# A nanobody against a Basidiomycota Trm112p-domain-containing protein

Target sequence: MVRLITHNILACHVKGCTSNNFPLQLQGVQIELREAEFNPEFLKTFLPKIEWKALVDTAKEARDTSLPLEQPEMLDDEFLKNLHHVLLEIHIEEGTMICPNCKHNYPISNGIPNMLLAEHEVG

Starting nanobody, numbered sequentially along the chain: QVQLVETGGGLVQPGGSLRLSCTASGFTSSIEFDTWYRQAPGKQRELVAVIFDIGGGTNYTDSVRGRFTISRDNTKNMVYLQMNSLKPEDTAVYYCNVDSYKSWGQGTQVTVSS

A model of the two together, with the target as the first chain:
């Protein structure tokens, strides 16, 4: 199931597509909210690895505006709960992810993205 | 129905190495990421490492970065934690988890002492 945490780490992997290949653009997506276990230690450890602007922009596409535009210095419980919800509880069930550089389509069906490439697309 | 089984723990001297294994079974949906946690006596369970199935990205808590390596064998649905340069402070029960699943396995004990 593709959640926003996975979207935040995915870049296009088509042969030769090495710049402007992140974030993958969402098109025609169906969003589903599902509860996940709250784990603040995971969030604190993962936070420095998050591409923050991409996460906030993608959350807005899923109609969630709870995250601040800039990554905060203070990590209070309210912030961690909002981060948890955005990263781990917003699922993309249907739609397409599109590379902003090469325009390759990565369709999502039943929460599973098709990241497979044709032989001529593999490096 | 859902089972998480950790193996590979043991007693090792400082500077030694161990490789932990995790088998996850009984899941009906695709797994998106795998984690290792550890819990030392008297402490809260803490995240050690994460690996994402799609893209293969990894992340580690600072105290183990450069010493531990998480990896996954998708064909066997197995997750590994290679632990090198072990220190006494790595002594803990180690647990795997998948997609932050609500239940835990028994864990595997790692003890680093001279």

All structures and mutation effects described here are computer predictions, not measurements.

## The CDR3 loop

The first step, K102R, replaced a binder lysine that only grazed the target's E37. It came out behind in the prediction and was dropped. The model could not place the variant reliably, and since arginine keeps the positive charge, so faint a contact does not explain the loss.

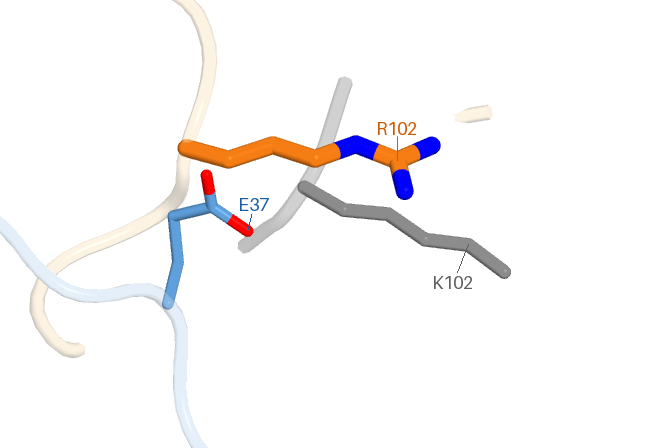
K102R near the target's E37, with the old side chain in gray, the new one in orange and target residues in blue. Throughout, dashed lines are the polar contacts of just the one model drawn; the text goes by what most predictions agree on, which may be fewer bonds.

D99G removed an aspartate that formed a salt bridge with the target's R3. By the model, this variant was less likely to bind, so the parent stayed. Its position on the target was uncertain. Losing the charge pair may have mattered, as may the flexibility that glycine adds to a loop.

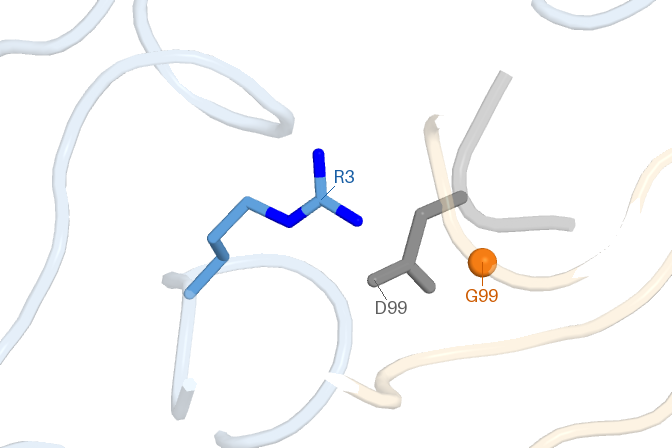
D99G laid onto the parent's pose, beside the target's R3.

Y101E put an acid in place of a tyrosine that brushed the target's E37. It came out ahead in the prediction and became the parent. The glutamate made only marginal contact with the target's N39, leaving the gain without a clear structural cause.

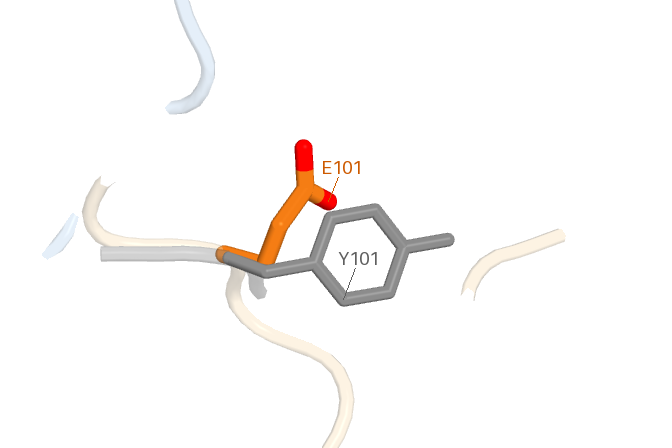
Y101E, with the old binder laid onto the new pose and no target residue close enough to draw.

## CDR1 and the target's N-terminus

F33I shrank a side chain that lay against the target's I5, F42 and L88. The model rated it less likely to bind, and F33 was retained. No dependable pose emerged, but isoleucine may be too short to span this hydrophobic patch as the ring did.

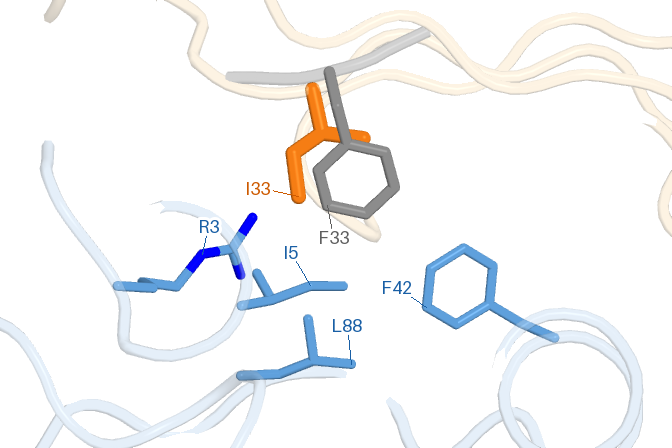
F33I among the target's R3, I5, F42 and L88.

E32D shortened a glutamate that touched the target's V2, R3 and T6, with a salt bridge to R3 and hydrogen bonds to the R3 backbone and T6. It came out level in the prediction and was not adopted. Aspartate kept the salt bridge but traded the other contacts for packing and a backbone hydrogen bond with the target's M1. The exact partners appeared negotiable while the charge remained.

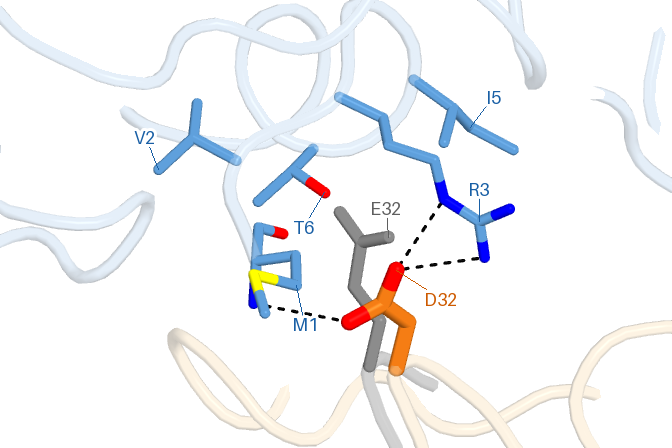
E32D beside the target's M1, V2, R3 and T6.

E32L exchanged the same glutamate, the partner of the target's R3 and T6, for a hydrophobic residue of similar size. The variant fell far behind in the prediction and was discarded. It had no trustworthy pose. Leucine offers neither charge nor side-chain hydrogen bonds, so bulk alone apparently did not suffice.

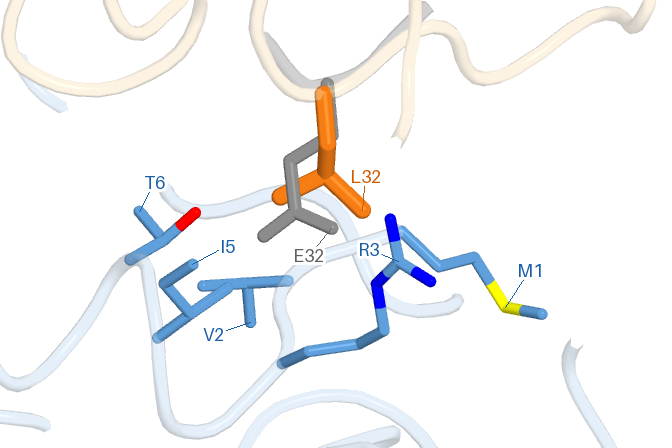
E32L laid onto the parent's pose, near the target's V2, R3 and T6.

E32G removed that side chain altogether. By the model it was far less likely to bind, and E32 stayed. The placement was again uncertain. Together, the substitutions at this position suggested that its main contribution was a negative charge facing the target's R3.

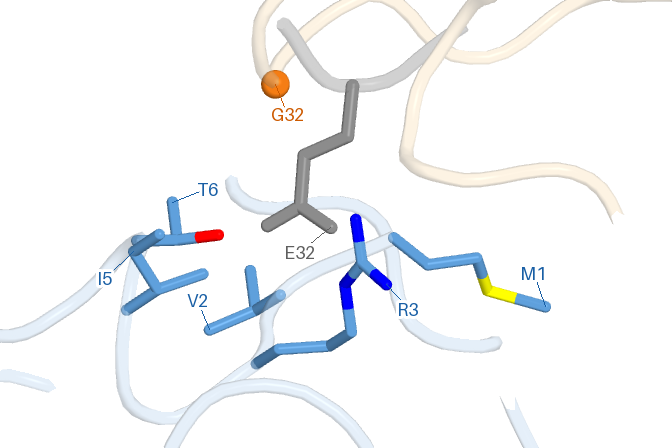
E32G near the target's V2, R3 and T6.

## CDR2 and CDR3 along the target's helices

N59R lengthened a binder asparagine that, in the current parent, only just reached the target's K49. It came out far ahead in the prediction and was carried forward. The arginine lay against the target's I9 and K49, while the binder's I54 gained contact with T6 and its D62 formed a salt bridge with K49. Although arginine and lysine share a charge, the longer side chain probably supplied useful packing and helped seat the loop.

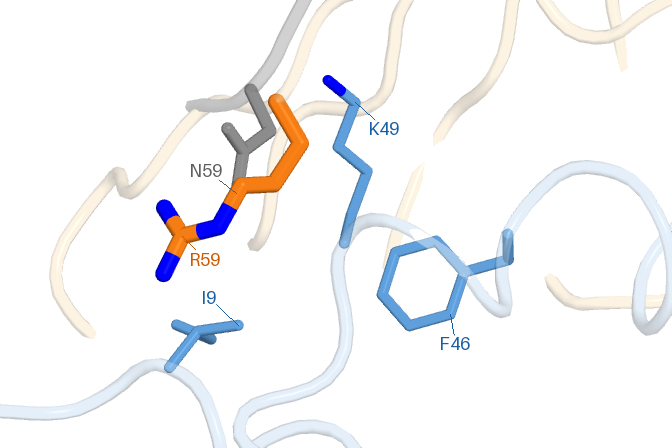
N59R with the target's I9, F46 and K49.

F52I replaced a ring that rested on the target's I5, T6, I9 and F46. The model found this variant more likely to bind, and it became the parent. Isoleucine touched the target's T6, I9 and L10. The binder's V50 now reached I9, and its R59 hydrogen-bonded to the side chain and backbone of the target's N8. The smaller residue seemingly let CDR2 fit more closely, outweighing the loss of binder contacts from F33 to L88, L47 to T45 and D99 to R3.

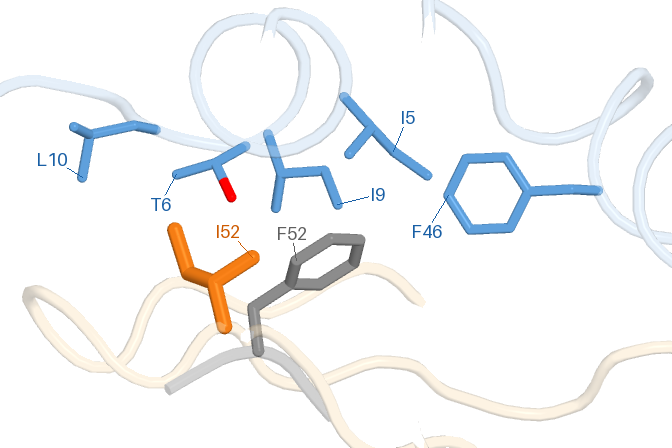
F52I among the target's I5, T6, I9, L10 and F46.

S100T added a methyl group to a serine that touched the target's F42 and hydrogen-bonded through its own backbone to the target's N39. Predicted binding was essentially unchanged, so serine stayed. Threonine preserved both contacts and also reached the target's L88, which apparently added little.

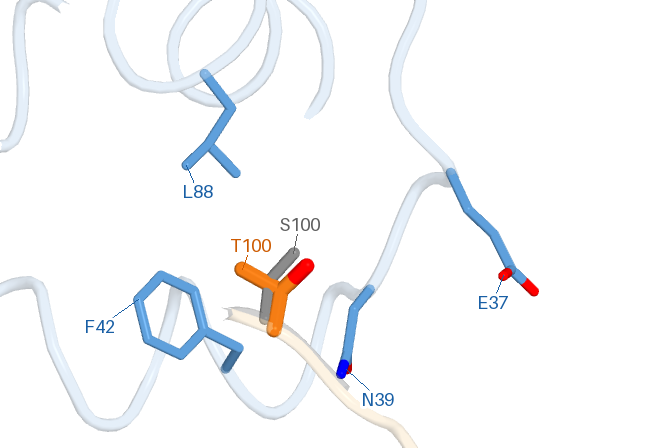
S100T near the target's N39, F42 and L88.

R59Y replaced the arginine that now lay along the target's I9 and K49 and hydrogen-bonded to N8 and the K49 backbone. This put the design far behind in the prediction, and R59 was kept. Tyrosine touched the target's F46 and K49 without those hydrogen bonds, and the pose shifted. CDR1 gained contacts, but the binder's L47 and V50 left F46, and V50 also left I9. A rigid ring probably could not reproduce arginine's reach and hydrogen bonding.

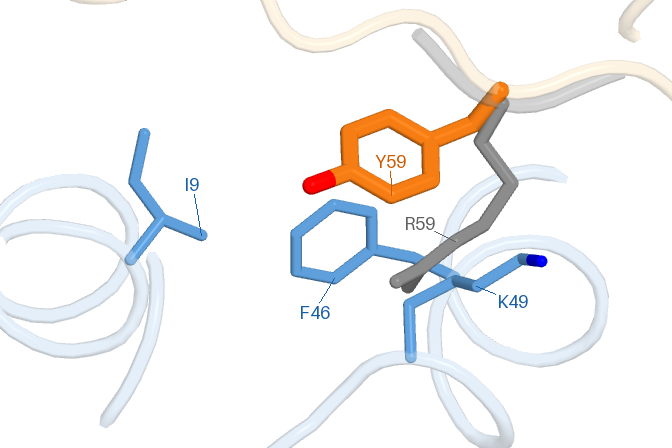
R59Y, with the old binder laid onto the new pose, beside the target's I9, F46 and K49.

G55T added a side chain where glycine had skimmed the target's H13 and M115. The variant was much less likely to bind, by the model, and was set aside. Threonine contacted the target's L10 and M115, but the binder's I52 lost L10 and its I54 lost T6. The added bulk, or the loss of glycine's backbone freedom, may have displaced these neighbours.

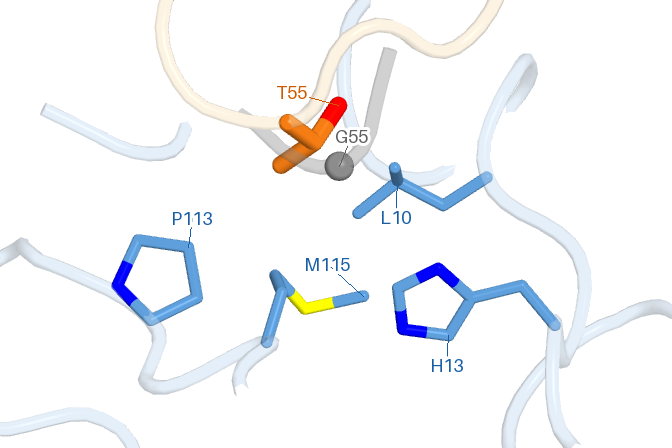
G55T near the target's L10, H13, P113 and M115.

## Positions across the three loops

S30G changed a CDR1 serine that had no consistent contact with the target. It came out even with the parent in the prediction and was not kept. Glycine made no lasting contact either, as expected for a position outside the interface.

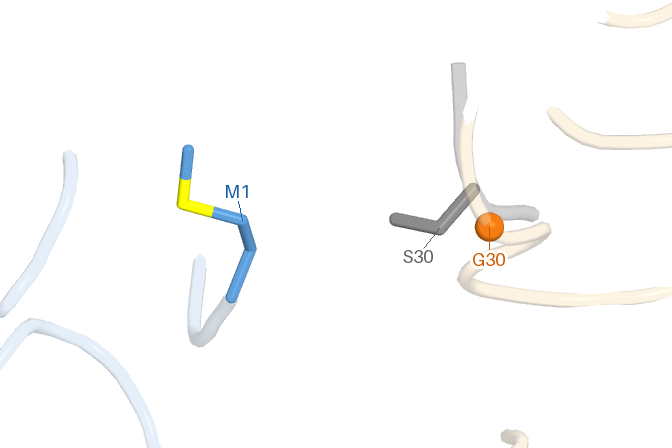
S30G near the target's M1.

I54A trimmed a CDR2 side chain that touched the target's T6 and P113. By the model it was about as likely to bind as the parent, which stayed in place. Alanine kept only the P113 contact. Packing from this position onto T6 thus seemed dispensable, and its loss in other variants may have been a symptom of loop movement.

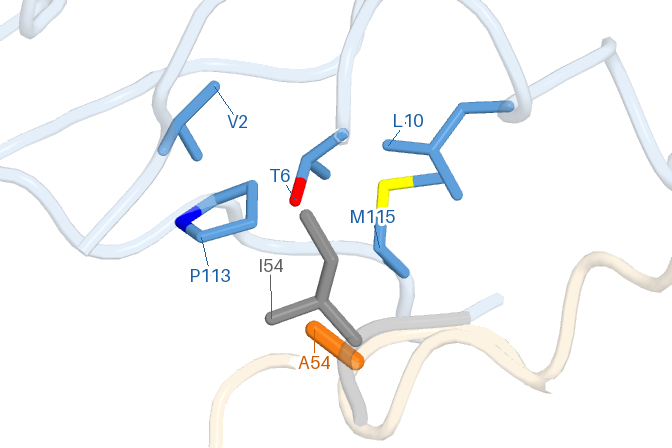
I54A with the target's T6, L10, P113 and M115.

D99P altered a CDR3 aspartate that by now only brushed the target's R3 and F42. It landed far behind in the prediction and was dropped. The model found no reliable placement, and such light contacts do not explain the size of the loss. With glycine also disfavored here, loop shape may matter, perhaps for positioning the backbone of the binder's S100.

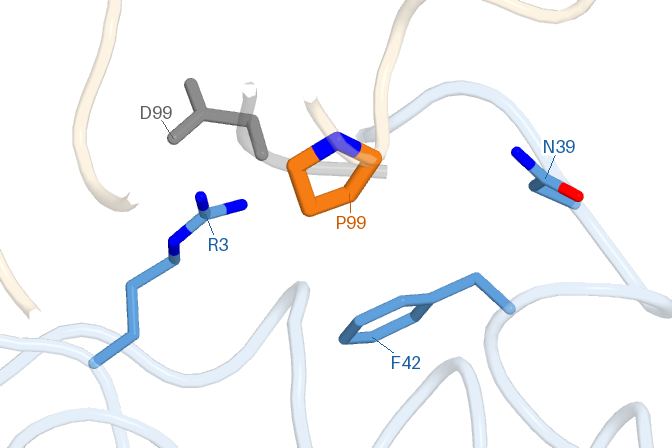
D99P near the target's R3, N39 and F42.

## The CDR2 face over the target's I9

I52Q introduced a polar amide where isoleucine sat against the target's T6, I9 and L10. The model judged it far less likely to bind, so I52 remained. Glutamine still touched T6 and L10, but both it and the binder's V50 lost I9. A new salt bridge from the binder's R45 to the target's E41 did not compensate. This largely hydrophobic surface probably suits a nonpolar side chain better.

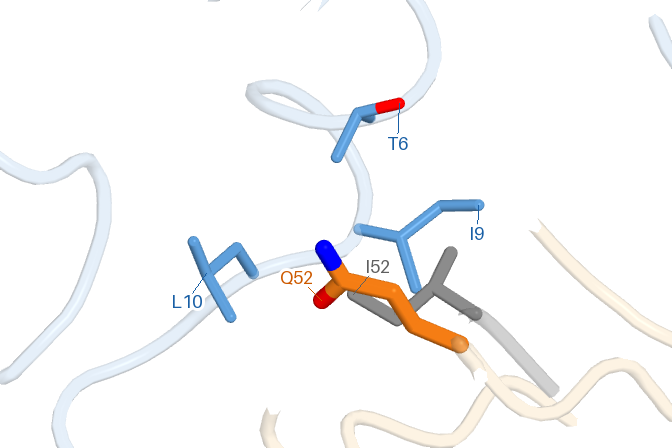
I52Q against the target's T6, I9 and L10.

R59N restored the original asparagine in place of the arginine that contacted the target's N8, I9 and K49. The reversion came out far behind in the prediction and was not adopted. Asparagine made only a hydrogen bond to the target's K49, and the binder's I52 lost the target's L10. It was probably too short to bridge the site, consistent with the earlier gain from arginine.

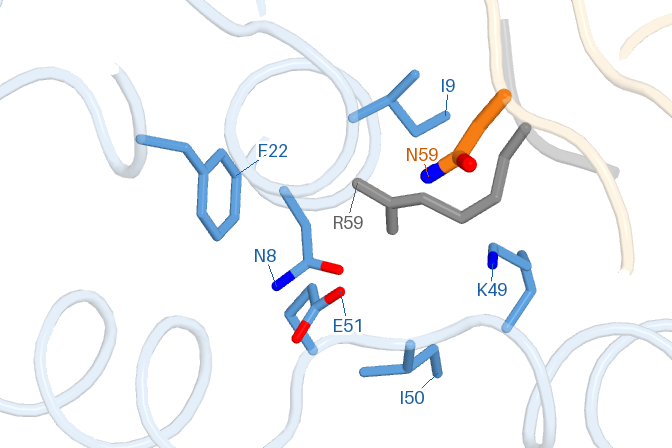
R59N near the target's N8, I9 and K49.

## The design and its interface

The best design carried F52I, N59R and Y101E. It came out far ahead of the starting nanobody in the prediction, with a confidently modelled interface.

Final sequence: QVQLVETGGGLVQPGGSLRLSCTASGFTSSIEFDTWYRQAPGKQRELVAVIIDIGGGTRYTDSVRGRFTISRDNTKNMVYLQMNSLKPEDTAVYYCNVDSEKSWGQGTQVTVSS

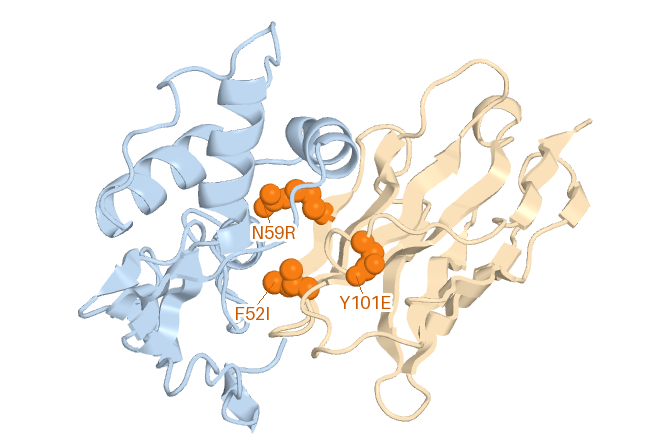
The final complex, with the target in pale blue, the binder in pale orange and the side chains that differ from the start as orange spheres.

The predictions favored an acid at binder position 32, facing the target's R3, and phenylalanine at 33, against its I5 and F42. In CDR2 they favored a compact hydrophobic residue at 52, over the target's T6, I9 and L10, and arginine at 59, reaching N8, I9 and K49. The binder's L47 and V50 covered the target's F46, though neither was varied.

In CDR3, the model preferred D99, E101 and K102 to the alternatives tried, for reasons the contacts only partly revealed. In the final complex, K102 formed a salt bridge with the target's E37, and the S100 backbone hydrogen-bonded to its N39. Binder positions 30, 54 and 100 tolerated the mutations tested.

The predictions argued against removing the charge at 32, trading the ring at 33 for isoleucine, making 52 polar, enlarging G55, placing asparagine or tyrosine at 59, and putting glycine or proline at 99.